Target, a DUF4279 domain-containing protein from Campylobacterales (possibly one domain of it): MATMYVGFWLSSDKYNFDFSDLILDEKTNEYKISYIKKYKIGDINKRRGEVINRCNWSCCTAKKECVFTSDALKDLYEILKTNFGDIKKRISELNLTVNIYVAVDTTEKDDIYSIDFSKEMIKMCAELNADVCVDGI

Starting binder, a nanobody: EVQLVESGGGLVQAGGSLRLSCAASGSTDEKRVSRWYRQAPGKQRELVASIKSNGITIYVDSVKGRFTISRDNAENTLYLQMNSLKPEDTAVYYCWDLLEDEPFFRYWGQGTQVTVSS

Modelled complex:
């Protein structure tokens, strides 16, 4: 089986922001989030030595073995569903760019996977005005 | 802002060779996936080659045996050696980089033109 994880990224070149009050850490989400990353406009990117010009708040689901991308996306759906109204409102008020990224790791030659999306996840992505990418890594 | 900078493109006759380079500013020892893409006029951008942190490489069939992707982690530079070039290899070539455990940090280069004359 392929190994999959899902990233959820919010960014702005105009505002600093935080979503930690609305998207809670891994303890509250029953260990579905593997990490949260935050960068503010003006921070130094230590790996590149450059000043960051976009605020970013991002989280990633824990890696899991899946055949269907809809199963990996369900973890993100459940994370976002809890406070979805307030998440959507803040995204809209700040005019944030929203990206959802499904990573499919097929390092082993015979990994089988299917790309599918639930109706519920499609609706959520549309309400967030999110760009969605599925990528074989 | 992180930048990827391609170089090594140009005009070459069919059957010739070019070596593309993609330098990232700064350095990292984190796991990553690096790729070359290309886009011919009026066509969709397509994958050319990919290399993972574990050294596994993948090539599109049309370049297999002719192109070689490699990465120098000490110099933080991605390479594409292109041999036996054909007119259909004419395109803008883009490098791409992803930190495997931090997918927000995926970056595109600005592109370098490769033109293969018959």
């Amino acid at each position: 089986m392929a190994t999959m994880y899902v990233g959820f990224w919010l960014s702005s070149d105009k505002y600093n922001f935080d979503f930690s009050d609305l998207i809670l850490d891994e303890k509250t989400n029953e260990y579905k989030i593997s990490y949260i990353k935050k960068y503010k406009i003006g921070d130094i990117n230590k790996r590149r030595g450059e000043v960051i010009n976009r605020c970013n708040w991002s989280c990633c689901t824990a890696k899991k073995e899946c055949v269907f991308t809809s199963d990996a996306l369900k973890d993100l759906y459940e994370i976002l569903k809890t406070n979805f109204g307030d998440i959507k409102k803040r995204i809209s008020e700040l005019n944030l760019t929203v990206n959802i990224y499904v990573a499919v790791d097929t390092t082993e030659k015979d990994d089988i996977y299917s790309i599918d999306f639930s109706k519920e996840m499609i609706k959520m992505c549309a309400e967030l005005n999110a760009d969605v990418c599925v990528d074989g890594i | 802002e992180v930048q990827l900078v391609e170089s090594g493109g140009g005009l070459v006759q069919a059957g010739g060779s070019l070596r593309l380079s993609c330098a990232a500013s700064g350095s990292t020892d984190e796991k990553r996936v690096s790729r070359w893409y290309r886009q011919a006029p009026g066509k969709q951008r397509e994958l050319v080659a990919s290399i993972k942190s574990n050294g596994i490489t993948i090539y599109v069939d049309s370049v297999k045996g002719r192109f070689t992707i490699s990465r120098d982690n000490a110099e933080n530079t991605l390479y594409l050696q292109m041999n036996s070039l054909k007119p259909e290899d004419t395109a803008v070539y883009y490098c791409w980089d992803l930190l495997e455990d931090e997918p927000f940090f995926r970056y595109w280069g600005q592109g370098t033109q490769v033109t293969v004359s018959s």

The site lies mostly on the target's strands and includes aromatic Y5, W9, Y35, Y39 and Y101, polar N56 and S58, and acidic D105 and D135. A target loop adds R47 and R48. Numbering is sequential along each chain rather than by an antibody scheme.

All structures and outcomes here are computed, not measured. Each mutant is made from and compared with the working design, the best so far.

## Mutant 1

What happens with E100W and F105W in the binder's CDR3?

Prediction: The pair underperforms in silico and is dropped. Binder E100 makes a backbone hydrogen bond to target Y5, and binder F105 rests against target Y39. Two tryptophans may be too bulky, but the mutant cannot be placed reliably enough to tell.

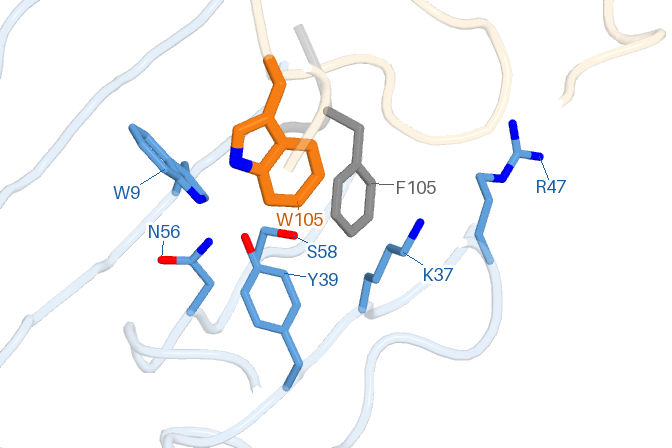
F105W near target W9, Y39 and R47, with the old side chain gray, the new one orange and target residues blue. Each close-up shows one of several predicted models, with close polar atoms joined by dashes; the discussion ignores those that don't recur across predictions.

## Mutant 2

How does F105W fare alone?

Prediction: It comes out about level, so F105 stays. Either aromatic side chain lies against target Y39. This suggests that the previous loss comes from E100W or from the combination.

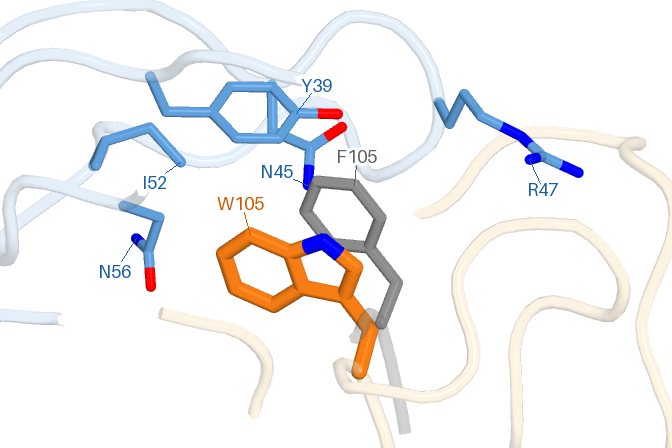
F105W beside target Y39, N45 and I52.

## Mutant 3

What follows from T28Q in CDR1 and F104Q in CDR3?

Prediction: A predicted gain makes this the working design. Binder Q104 keeps phenylalanine's packing against target W9 and N56 and adds hydrogen bonds to target N56 and S58. Binder T28 grazes target R47, whereas Q28 finds no steady partner. Binder K31 gains a backbone hydrogen bond to that arginine. An amide at 104 plausibly suits this partly polar patch, though neither mutation is tested alone.

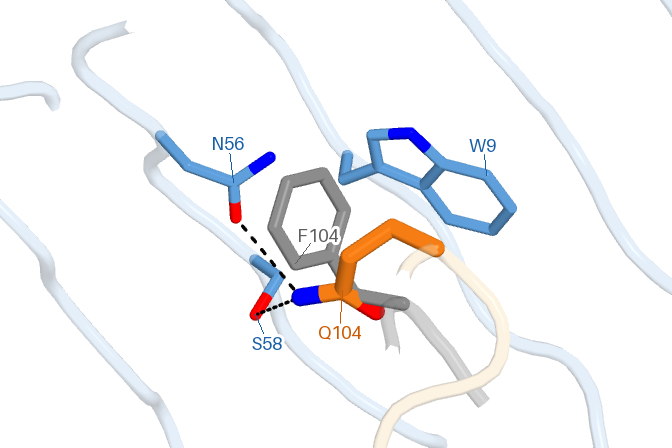
F104Q with target W9, N56 and S58.

## Mutant 4

What do S27N in CDR1 and F105L in CDR3 do?

Prediction: They bring a large predicted loss and are discarded. Binder S27 only brushes target K46 and R47, while binder F105 now nestles against target Y39, N45 and I52. No dependable pose emerges for the mutant. Since tryptophan is tolerated at 105, losing the aromatic ring is a possible cause, but S27N may contribute.

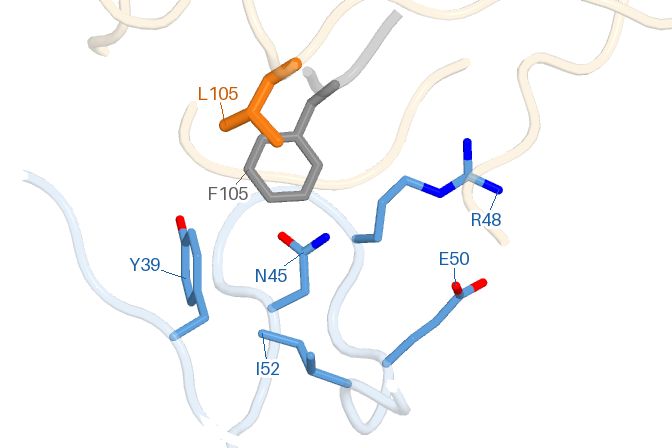
F105L among target Y39, N45 and I52.

## Mutant 5

How does D101A in CDR3 compare?

Prediction: It underperforms badly in silico, and D101 stays. The aspartate packs against target Y35 and hydrogen-bonds to it through the backbone. Alanine could in principle keep that bond, yet the mutant has no reliable placement, so the side chain may support packing or loop shape.

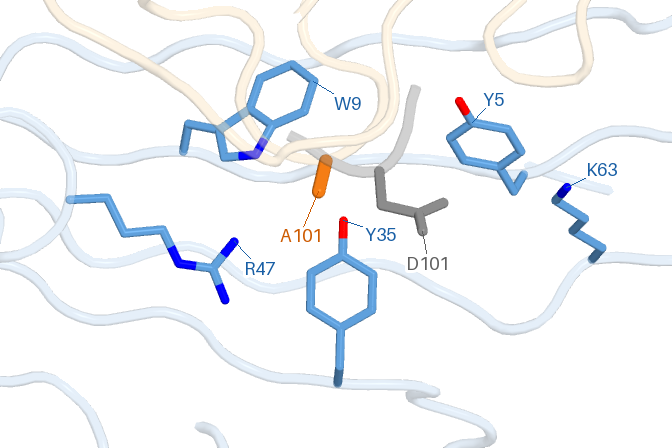
D101A near target Y35, R47 and K63.

## Mutant 6

What comes of E100L and E102S in CDR3?

Prediction: The predicted loss is large, and neither is kept. Binder E100 forms a salt bridge with target K63, despite lying near acidic target D105. Binder E102 pairs with target K37 and R47 and hydrogen-bonds to target Y39. The mutant's pose is uncertain, but neutral side chains cannot form those salt bridges, which may explain the result.

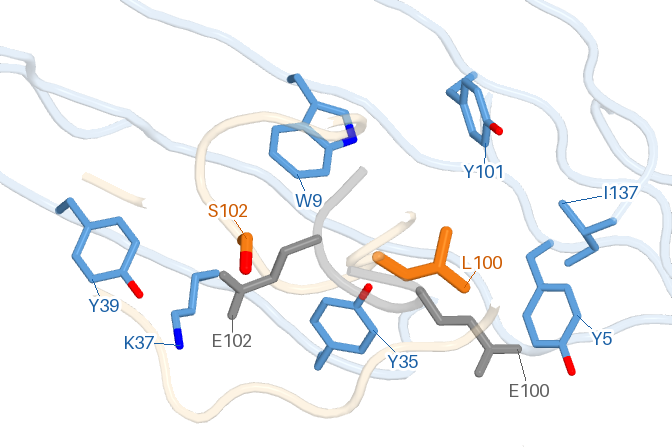
E100L and E102S with target Y5, K37 and Y39.

## Mutant 7

Where do R32K in CDR1 and Y107L in CDR3 lead?

Prediction: The mutant falls far behind in silico and is set aside. Binder R32 sits near the like-charged target R48, and lysine keeps that charge. Binder Y107 leans on target R48 and hydrogen-bonds to target E50. Leucine lacks both ring and hydroxyl, a plausible cost, though the mutations are not separated and their contacts are unresolved.

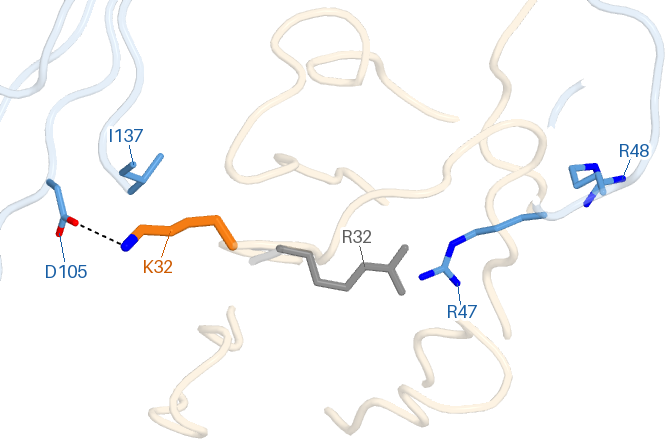
R32K near target R47 and R48.

## Mutant 8

What about G26P in CDR1 with I56Y in CDR2?

Prediction: Little changes, and the working design stands. Binder P26 packs against target G49, which glycine only skims. Binder position 56 trades a faint contact with target T107 for one with T106. Binder Q28 gains hydrogen bonds to target R48, while binder F105 loses its packing against target N45, so the shifts may offset each other.

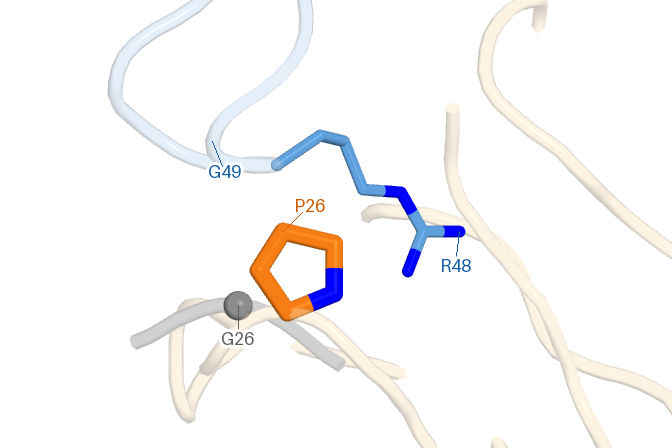
G26P by target R48 and G49, with the old binder laid onto the new pose.

## Mutant 9

How do L99G and R106Y in CDR3 perform?

Prediction: Together they underperform in silico and are dropped. Binder L99 lies against target R47 and R48, while binder R106 hardly reaches target W9 and R48. The mutant yields no trustworthy pose. Glycine removes a packing side chain and may loosen the loop, although the tyrosine could also be responsible.

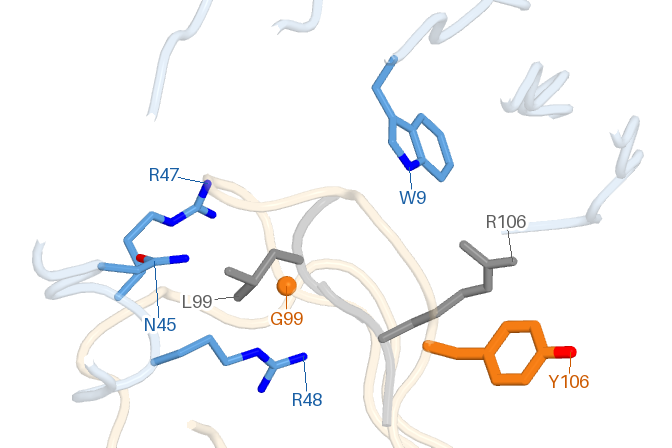
R106Y and L99G near target W9, R47 and R48, with the mutant laid onto the earlier design's pose.

## Mutant 10

What is the effect of E100M and E102Y?

Prediction: A large predicted loss leaves both glutamates in place. The mutant cannot be positioned with confidence. As in mutant 6, the binder gives up the charges that pair with target K63, K37 and R47. Similar results from such different replacements suggest that at least one acid matters.

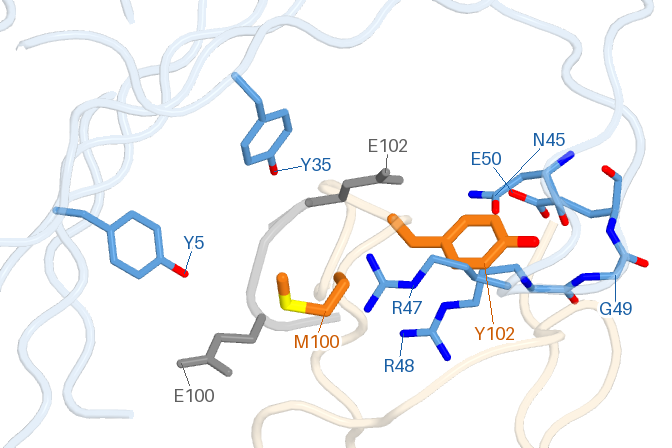
E102Y and E100M near target Y5, Y35 and R47, with the mutant laid onto the earlier design's pose.

## Mutant 11

What does D97A in CDR3 change?

Prediction: It underperforms by a wide margin in silico, so D97 remains. The aspartate holds target R48 through a salt bridge and a backbone hydrogen bond. With alanine no convincing pose appears, probably because that charge pair helps anchor the target loop.

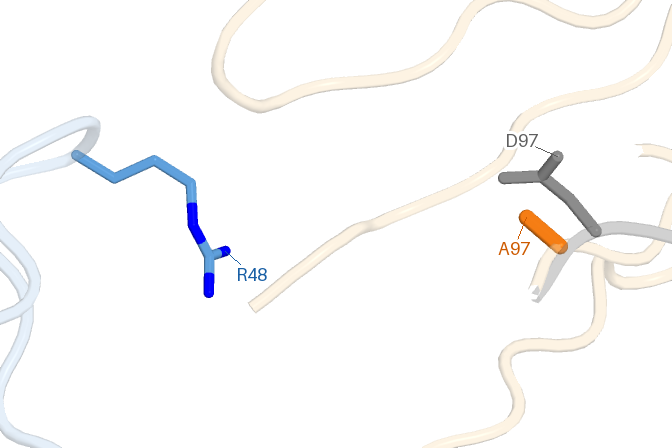
D97A beside target R48.

## Mutant 12

How does R106Q in CDR3 turn out?

Prediction: It outperforms the working design in silico and replaces it. Arginine lightly touches target W9 and R48, and glutamine is just as loosely engaged with target W9 and Y101. Binder E102 gains packing against target Y35 but loses its salt bridge to target K37, and binder K52 loses a hydrogen bond to target I137. Binder R32 is no longer close to target R48. Less positive charge near that arginine may help, but the contacts give no clear explanation.

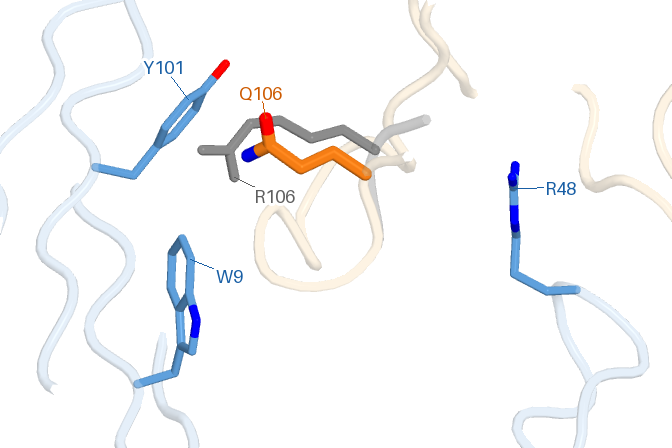
R106Q with target W9, R48 and Y101.

## Mutant 13

What results from L98M and P103L in CDR3?

Prediction: The pair gives a predicted gain and is carried forward. Binder M98 meets target Y101 as leucine does. Binder L103 keeps proline's contacts with target W9 and Y101 and also reaches Y5. CDR1 contacts shift too, with binder Q28 engaging target R48 and binder K31 losing its bond to target R47. Fuller hydrophobic cover of the aromatic patch is a reasonable explanation, though neither mutation is isolated.

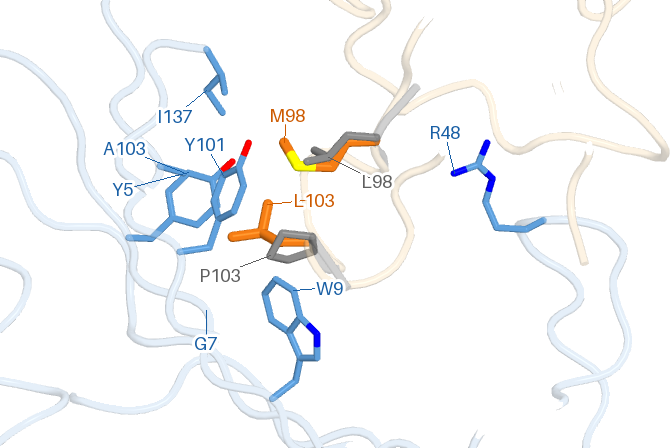
P103L and L98M among target Y5, W9 and Y101.

## Mutant 14

How does V33I in CDR1 compare?

Prediction: It roughly ties and is not adopted. Valine has no consistent target contact, whereas the longer isoleucine reaches target I137. That extra packing apparently adds little.

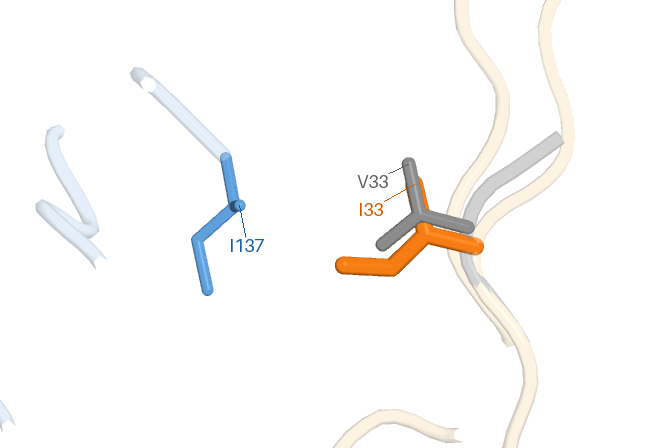
V33I beside target I137.

## Mutant 15

What happens with Q104P in CDR3?

Prediction: The outcome is a large predicted loss, and Q104 stays. Proline still packs against target W9 but loses the hydrogen bonds to target N56 and S58. Binder S27 and Q28 also lose bonds to target G49 and R48, respectively. The missing amide probably matters, and proline may also distort the loop.

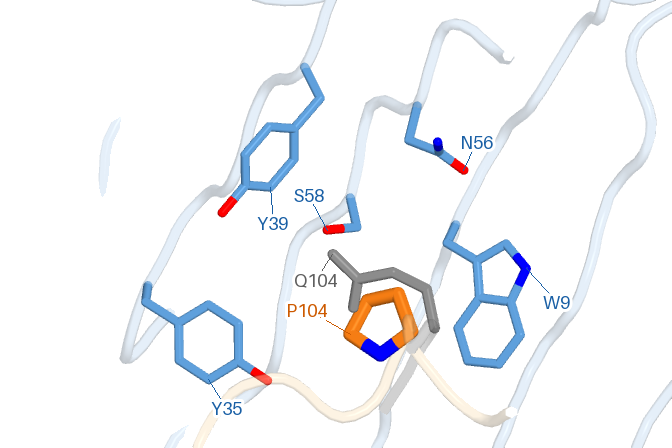
Q104P with target W9, N56 and S58.

## What the target wants

The best design overall is mutant 13, carrying T28Q, L98M, P103L, F104Q and R106Q. It far outperforms the start in silico, and its interface is predicted with moderate confidence.

Final sequence: EVQLVESGGGLVQAGGSLRLSCAASGSQDEKRVSRWYRQAPGKQRELVASIKSNGITIYVDSVKGRFTISRDNAENTLYLQMNSLKPEDTAVYYCWDMLEDELQFQYWGQGTQVTVSS

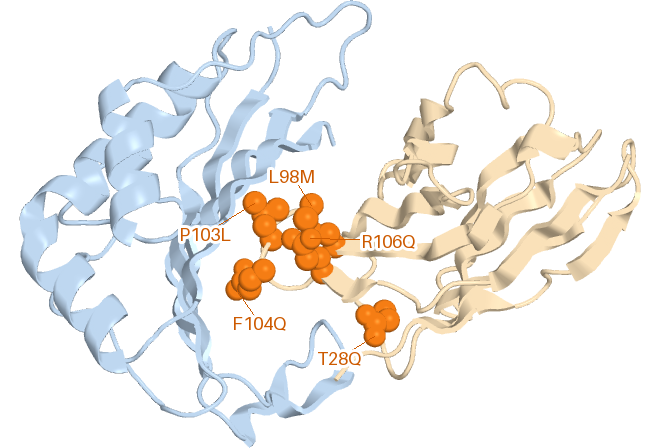
The final complex, with the target pale blue, the binder pale orange and side chains that differ from the start as orange spheres.

The predictions favor an interface carried by an acidic CDR3. Binder D97 pairs with target R48, while binder E100, D101 and E102 face the region around target Y35, K37, R47 and K63. Only the aspartates are tested singly. At binder position 106, neutral glutamine is preferred to arginine.

They also favor hydrophobic binder residues at 98 and 103 against the target's aromatic patch, a hydrogen-bonding glutamine at 104, and probably aromatic rings at 105 and 107 and leucine at 99. Binder R35 and K52 form salt bridges with target D135 and D105, but their importance is untested.

The modelled losses argue against neutralizing the CDR3 acids, placing proline at 104 and, less certainly, shrinking the binder's side chains at 99, 105 and 107.